Tuning a minibinder against a winged helix-turn-helix regulator

The target was a winged helix-turn-helix transcriptional regulator from a Clostridiaceae bacterium, and the starting design was an 80-residue minibinder.

Target sequence: MNYKDIVIRFGKLHILRRIVHQKLTMDYPLHPGQLHLLEFISKNEGCTQAQAAKHLMITPASVALSTKRMEKSQLIEKKTDPNNLRCNKLYITEKGKKLSETLRKTFDEFDRGMFKGFEESELITLTNYLDRLIDNITDKYVLDAKNADLLSMVALRKKIETERKKESLND

Starting design: GKDEQLKVMEAYKALEDAEDKVSMLRDDAIVAAEKAEKSGDKKALKKARKLVKQYEKDLEAIRKAMAALLKLLFKLGKDQ

The two are predicted to dock like this:
Amino acid sequence: MNYKDIVIRFGKLHILRRIVHQKLTMDYPLHPGQLHLLEFISKNEGCTQAQAAKHLMITPASVALSTKRMEKSQLIEKKTDPNNLRCNKLYITEKGKKLSETLRKTFDEFDRGMFKGFEESELITLTNYLDRLIDNITDKYVLDAKNADLLSMVALRKKIETERKKESLND
Amino acid sequence: GKDEQLKVMEAYKALEDAEDKVSMLRDDAIVAAEKAEKSGDKKALKKARKLVKQYEKDLEAIRKAMAALLKLLFKLGKDQ
Repeated sequence: MNYKDIVIRFGKLHILRRIVHQKLTMDYPLHPGQLHLLEFISKNEGCTQAQAAKHLMITPASVALSTKRMEKSQLIEKKTDPNNLRCNKLYITEKGKKLSETLRKTFDEFDRGMFKGFEESELITLTNYLDRLIDNITDKYVLDAKNADLLSMVALRKKIETERKKESLND
Repeated sequence: GKDEQLKVMEAYKALEDAEDKVSMLRDDAIVAAEKAEKSGDKKALKKARKLVKQYEKDLEAIRKAMAALLKLLFKLGKDQ
């Protein structure tokens, strides 16, 4: 039994899932990564671009451009804050709500389809194996990430990249 | 072989990281261009637009390399 065979399969699954998500969104004015932004706006109507950027851990420029595109496609509306003319508040439209629900359902159907033919006992066993791999990583390298969501893991990665950039500038 | 597949996947991951970084740089340059246009700073606008074009070329090259690595990974998996 060779662990390299398993690591290769993790890589293939990642790449294939990314390709399918791109394919499933090809006909929509929304990249796969922008669905999280649209959903954040839907759950937090009246939020600012700065609040969305902070929560999703993406740059303010990326949020500004994504929301501009979403507004042009009538997925969101922007309203100027009367107390701060520099800040626009973001609201989802009925079109945006329907699109986000459709894409979420489509992605969920794809994910469920990956497990076609698996029995419940097989899913439980697979989950336990994946959790053991996660534990081996977090116990050795990242102690506080055992129950972390994906955004927390992205934040950790960005913190490491920031520290590398800081060291390079100070040399 | 398995070692070659692992190396191709590592290269693909490095290109994904580069794509993310260059995308953020392009987005920054686009916003800088919009700001310069609004303020009438022709020098800053010219610089920012030049950066946008360069980063878009860089992204195209990165994505092309990623596609080539994907083809190679698929070929190596068949020969295993």

The binder's first helix lay across two target patches. Its early turns, including L6, M9 and Y12, met the target helix bearing K4, V7, I8, G11 and I15, while binder E16 and E19 paired with target R18. Farther along, binder M24, D27, I30 and V31 covered target T59, A61, S62 and L65, and binder E34 reached target K68. From the binder's second helix, L70 touched target I19 and L73 touched target K12.

Every structure and outcome here came from computer prediction, and none was measured in a lab.

1. Relative to the starting design, E16D+D28E+L70I made the predicted interaction neither stronger nor weaker. The shorter D16 kept the salt bridge to target R18 but lost the hydrogen bond to target H14. Meanwhile, E28 settled against target A61, and I70 added target I15 to its contact with I19. Gains and losses may have cancelled, and the start remained the best design so far.

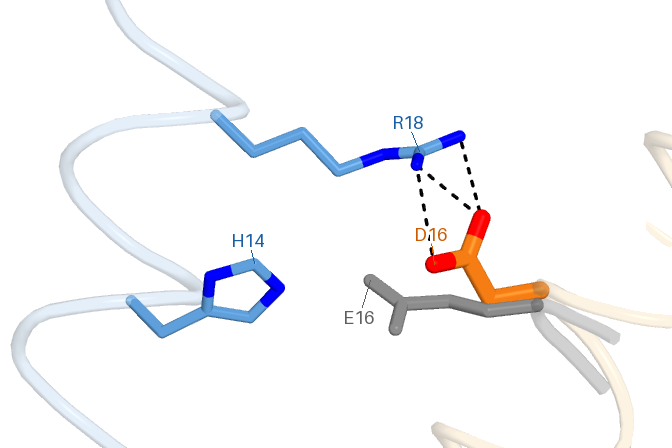
E16D beside target H14 and R18, with the old side chain gray, the new one orange and target residues blue. Each close-up shows one of several predicted models, with close polar atoms joined by dashes; only those that persist from model to model count as bonds in the text.

2. M9V+L25S+G77K had a neutral influence on predicted binding and was not kept. V9 still met target G11 but no longer reached I8, while binder D20 gained a salt bridge with target R18. Neither S25 nor K77 held a steady contact.

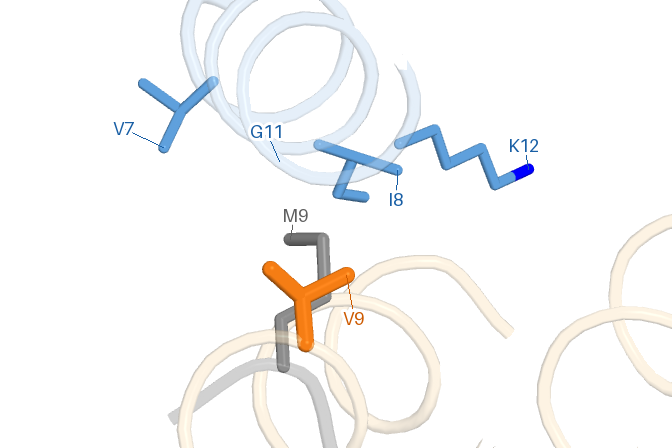
M9V with target V7, I8, G11 and K12.

3. The bottom line on L6D+D17E+M24T was much poorer predicted binding. The mutant could not be placed reliably on the target and was dropped. L6 had nestled among target K4, V7 and I8, so putting a charge on that largely greasy surface was a likely cause. M24T also altered a residue touching target T59, whereas D17 had made no lasting contact.

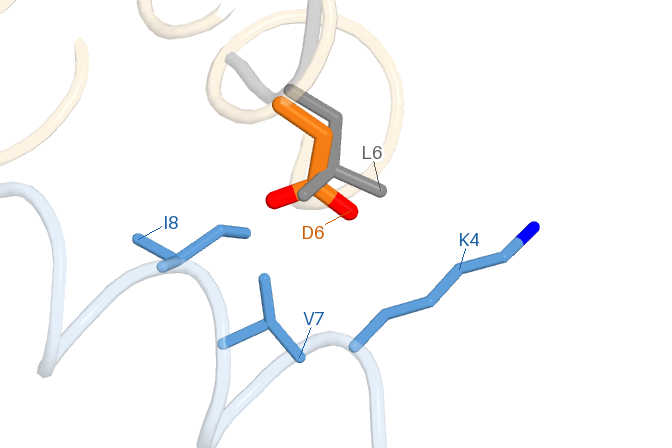
L6D laid onto the earlier design's pose, with target K4, V7 and I8.

4. The modelled interaction between the target and the D27I+V31M mutant suffered. Its placement was uncertain, and it was discarded. D27 had donated little bulk but made a hydrogen bond to target S62, which isoleucine's side chain cannot form. V31 had fitted against target A61 and L65, where a longer methionine may have been awkward.

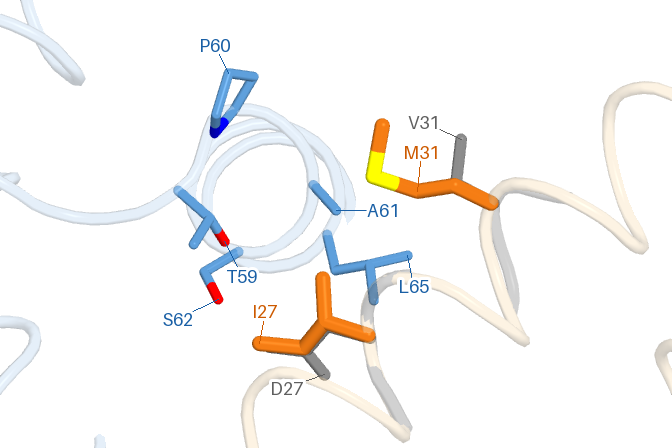
D27I+V31M laid onto the earlier design's pose, with target T59, A61, S62 and L65.

5. Compared with the start, M9A+V31L+G77S made the predicted interaction far weaker. No trustworthy arrangement emerged, and the start stayed ahead. Alanine removed most of the side chain that had met target I8 and G11, while leucine changed the shape facing target A61 and L65. Disturbing both patches together may have been too much; G77 had only grazed target K12.

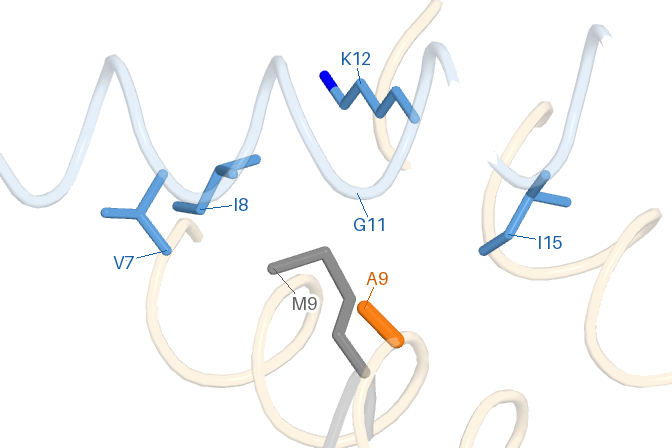
M9A with target V7, I8, G11, K12 and I15.

6. D28N+M66F disfavored binding in the prediction and was set aside, with no dependable binding geometry. D28 had only brushed target A61, and M66 had been just as marginal at target R18, so the old contacts did not explain the loss.

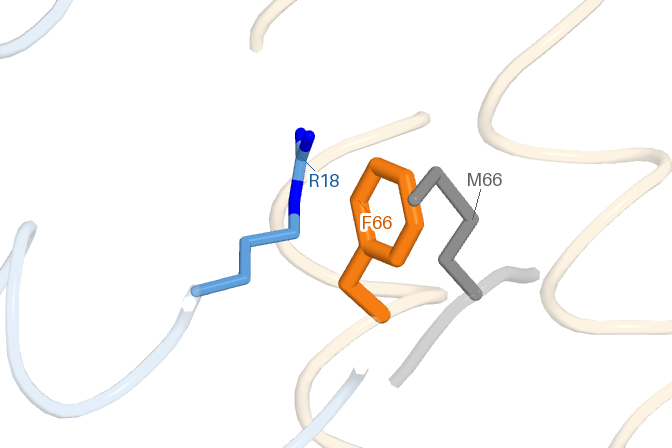
M66F near target R18.

7. For K2N+E16K+E34V, the upshot was much poorer expected binding. The mutant found no convincing position and was dropped. Each mutation removed a salt bridge partner: binder K2 for target D5, binder E16 for target R18, and binder E34 for target K68. E16K also put a positive charge where it would probably repel that arginine.

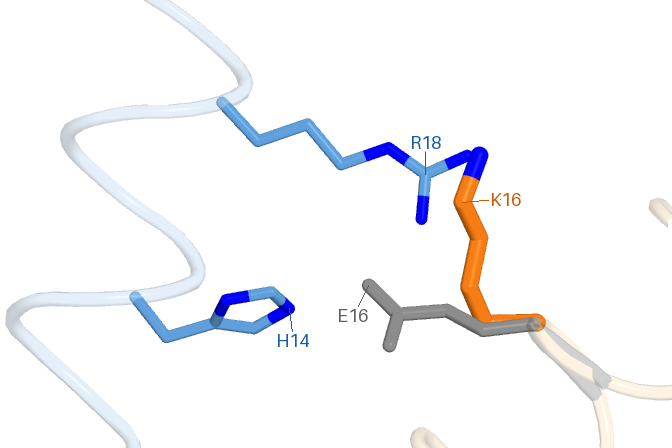
E16K laid onto the earlier design's pose, with target H14 and R18.

8. The predicted interaction with the K13I+M24N mutant benefited, making it the best design so far. N24 kept methionine's contact with target T59 and added a hydrogen bond to target S62, a natural match between a small amide and a hydroxyl. I13 just reached target H14, where lysine had made no steady contact. The new bond was a plausible reason for the gain, though the mutations were not tested apart.

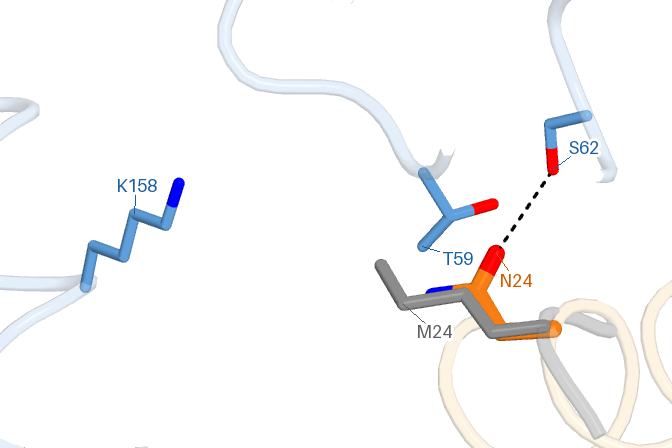
M24N with target T59, S62 and K158.

9. Relative to that design, D28E+L73I made the predicted interaction stronger, and both mutations were carried forward. Their own contacts hardly changed: E28 still skimmed target A61, and I73 lay against target K12 as leucine had. Elsewhere, binder F74 gained target I15, and binder M9 traded target V7 for K12, suggesting a subtle resettling of the interface.

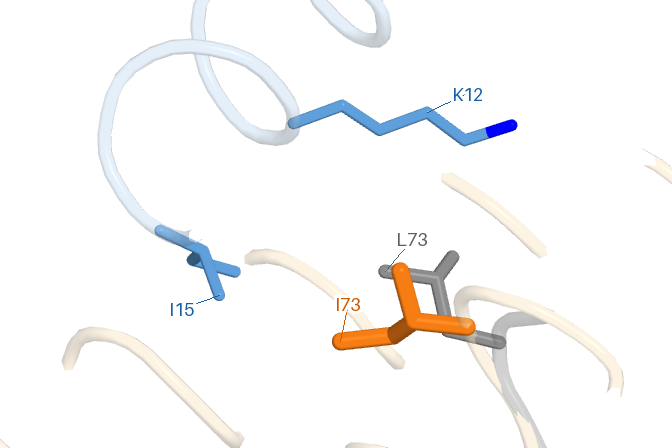
L73I with target K12 and I15.

10. K2T+M9T+D20E favored binding in the model and became the best design so far. T2 replaced lysine's salt bridge to target D5 with a hydrogen bond and leaned on target K4. T9 kept only target G11, giving up I8, K12 and I15, while E20 lost the salt bridge D20 had made with target R18 and barely reached target R157. Binder I13 now rested on target H14. With so much contact shed, the gain was hard to explain, though smaller side chains may have let the helix seat better.

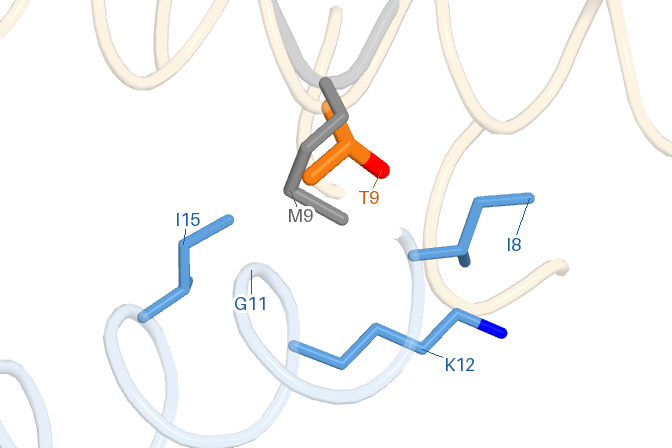
M9T with target I8, G11, K12 and I15.

11. The verdict on V31S+E34I was far poorer predicted binding, and it was not kept. S31 scarcely reached target A61 and L65, which valine had covered. I34 gave up the salt bridge to target K68 for only glancing contact with it and L65. This end of the helix apparently needed its nonpolar contact, its charge pair, or both.

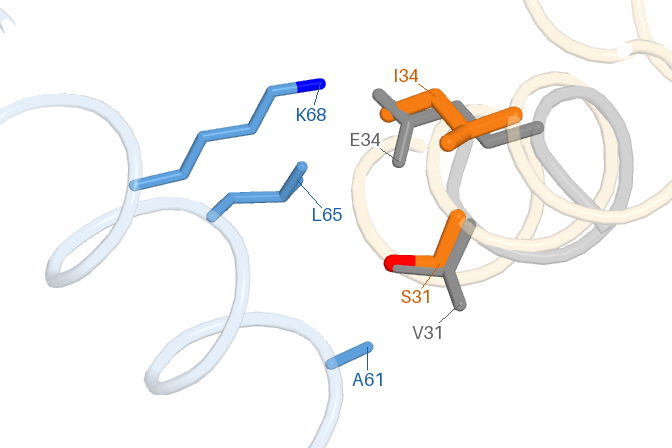
V31S+E34I with target A61, L65 and K68.

12. The computed interaction with the D3N+Y12V+F74D mutant suffered, and it was discarded. N3 turned a salt bridge with target K4 into a hydrogen bond, while V12 still touched target I15. In the binder's terminal loop, D74 lost phenylalanine's hold on target K12 and L16, probably because a short, charged side chain suits that nonpolar packing poorly.

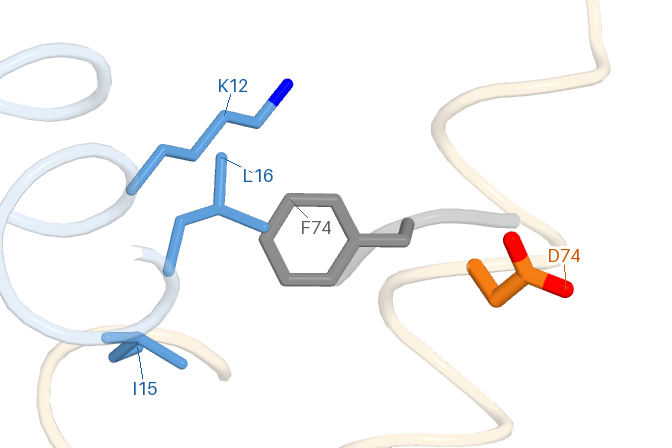
F74D with target K12, I15 and L16.

13. Against the best design so far, K7N+A11G+L25A left the predicted interaction about as strong, and was not adopted. None of these positions held a steady target contact before or after. Elsewhere, binder Q5 gained a hydrogen bond to target K12, while binder E19 lost its salt bridge to target R18.

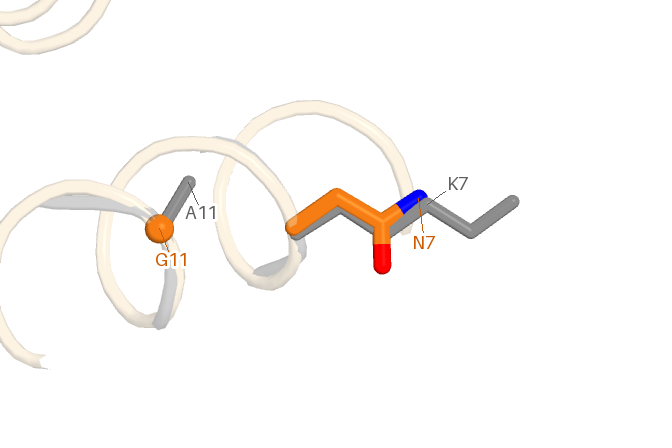
K7N+A11G, with no target residue close enough to draw.

14. T9L+N24F+F74L disfavored predicted binding and was dropped. L9 met target G11 just as threonine had. F24 spread over target I58, T59 and S62 but forfeited the hydrogen bond to S62. L74 lost the contacts with target K12 and L16, and binder I13 slipped off target H14. The extra bulk at position 24 apparently did not make up for these losses.

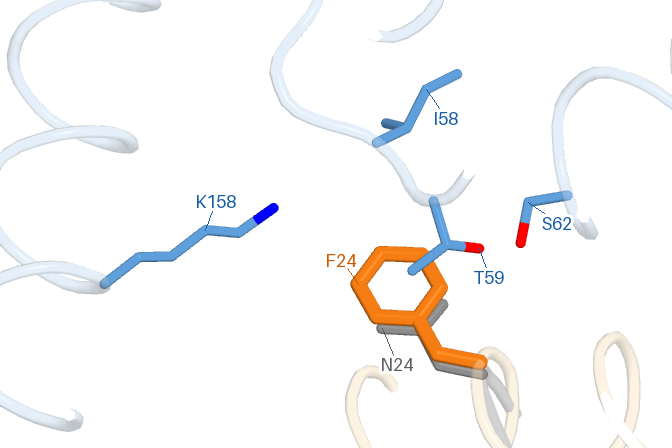
N24F with target I58, T59, S62 and K158.

15. The bottom line on E4K+L25A+L76P was improved predicted binding, so it became the best design so far. None of the mutated residues touched the target steadily, before or after, so contacts offered no explanation. An indirect effect on the binder's charge or loop shape was possible.

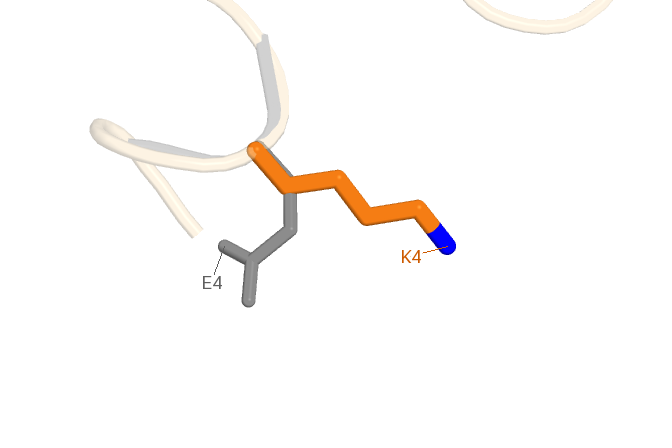
E4K, with no target residue close enough to draw.

16. The predicted interaction with the T2K+F74L mutant suffered, and it was set aside. K2 regained its salt bridge to target D5 but lost threonine's contact with target K4. L74 reached only target L16, whereas phenylalanine had spanned K12, I15 and L16, and binder E28 came away from target A61. As in mutant 14, leucine seemed a poor substitute for the broad ring.

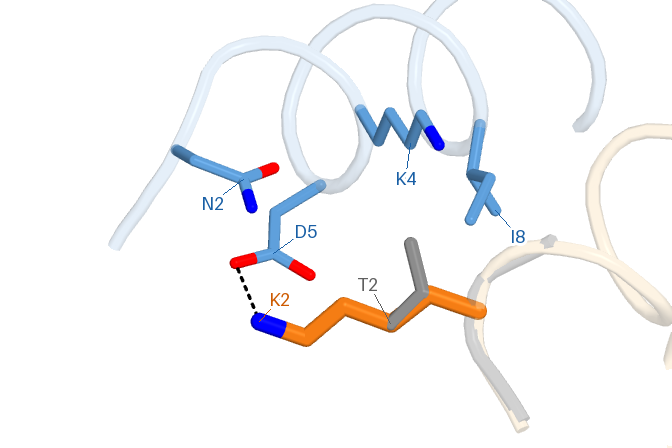
T2K with target N2, K4, D5 and I8.

17. Relative to the best design so far, D3E+D27Y+V31Q made the predicted interaction far weaker and was not kept. E3 preserved the salt bridge to target K4. Y27, however, left target A61 and S62 to lie on L65 and R69, and Q31 drifted from target A61 and L65 toward K68 and K72. Binder N24 lost target T59 and its hydrogen bond to S62. The larger side chains appeared to shift the helix along this patch, and a new salt bridge from binder E34 to target K72 did not rescue it.

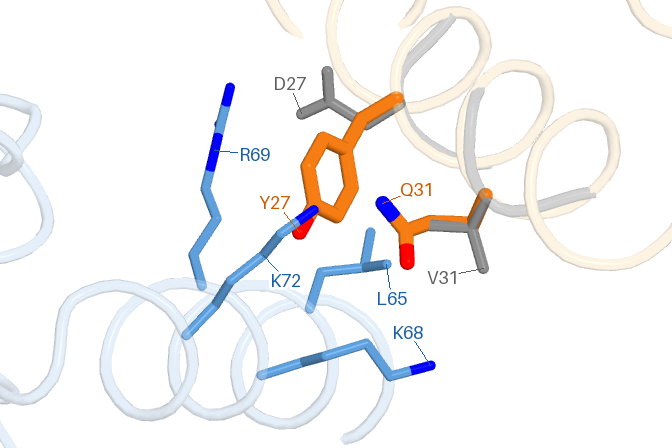
D27Y+V31Q with the old binder laid onto the new pose, showing target L65, K68, R69 and K72.

18. N24M+E28D+F74L strongly disfavored binding in the prediction and was dropped. M24 kept target T59 but lost the hydrogen bond to S62, the shorter D28 only grazed target T59 and A61, and L74 retained just a trace of contact with target L16. Loosening both patches at once probably accounted for the size of the loss.

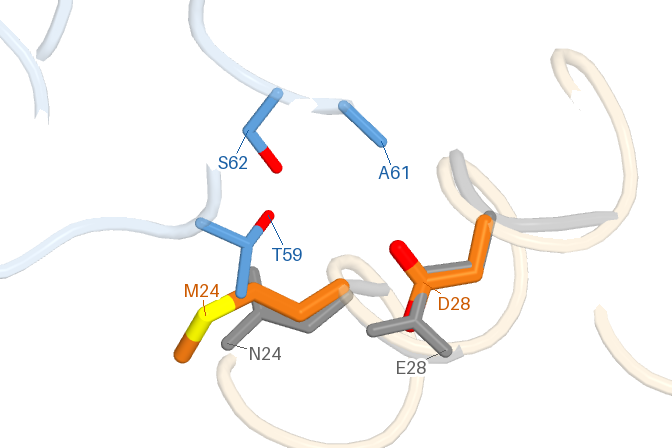
N24M+E28D with target T59, A61 and S62.

The best design overall was mutant 15, carrying K2T+E4K+M9T+K13I+D20E+M24N+L25A+D28E+L73I+L76P. It was predicted to bind far better than the start, with a confidently modelled interface.

Final design: GTDKQLKVTEAYIALEDAEEKVSNARDEAIVAAEKAEKSGDKKALKKARKLVKQYEKDLEAIRKAMAALLKLIFKPGKDQ

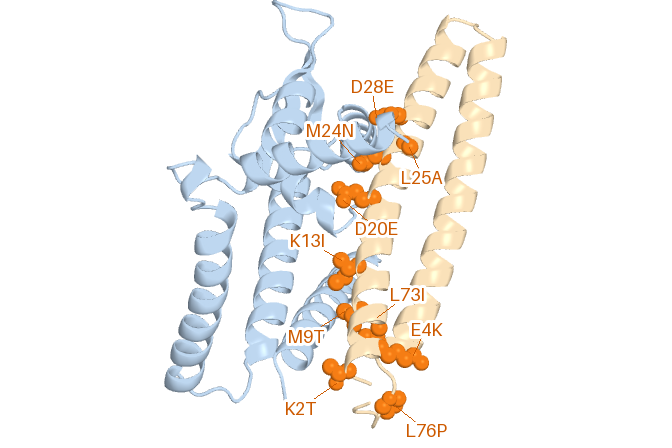
The final complex, with the target pale blue, the binder pale orange and side chains that differ from the start as orange spheres.

What did this target want? Because mutations always came in groups, the preferences are inferences. Along the target helix from K4 to I19, the predictions favored nonpolar packing: binder L6 on target V7 and I8, binder Y12 and I13 on target I15 and H14, and binder L70 and I73 on target I19 and K12. They also favored a broad aromatic F74 over target K12, I15 and L16, and binder threonines at positions 2 and 9, facing target D5 and G11. Acidic binder residues suited the target's positive charges, with D3 at target K4, E16 and E19 at target R18, and E34 at target K68.

On the other patch, the predictions favored small polar N24 and D27 on the binder, hydrogen bonding to target S62. Beside them, binder E28 and a compact V31 lay against target A61, with V31 and I30 covering target L65. The changes to avoid, all seen in mutants with weaker predicted binding, were a charge at binder position 6, a positive residue at 16, loss of the acid at 34, bulky or nonpolar replacements at 24 and 27, and giving up V31 or F74.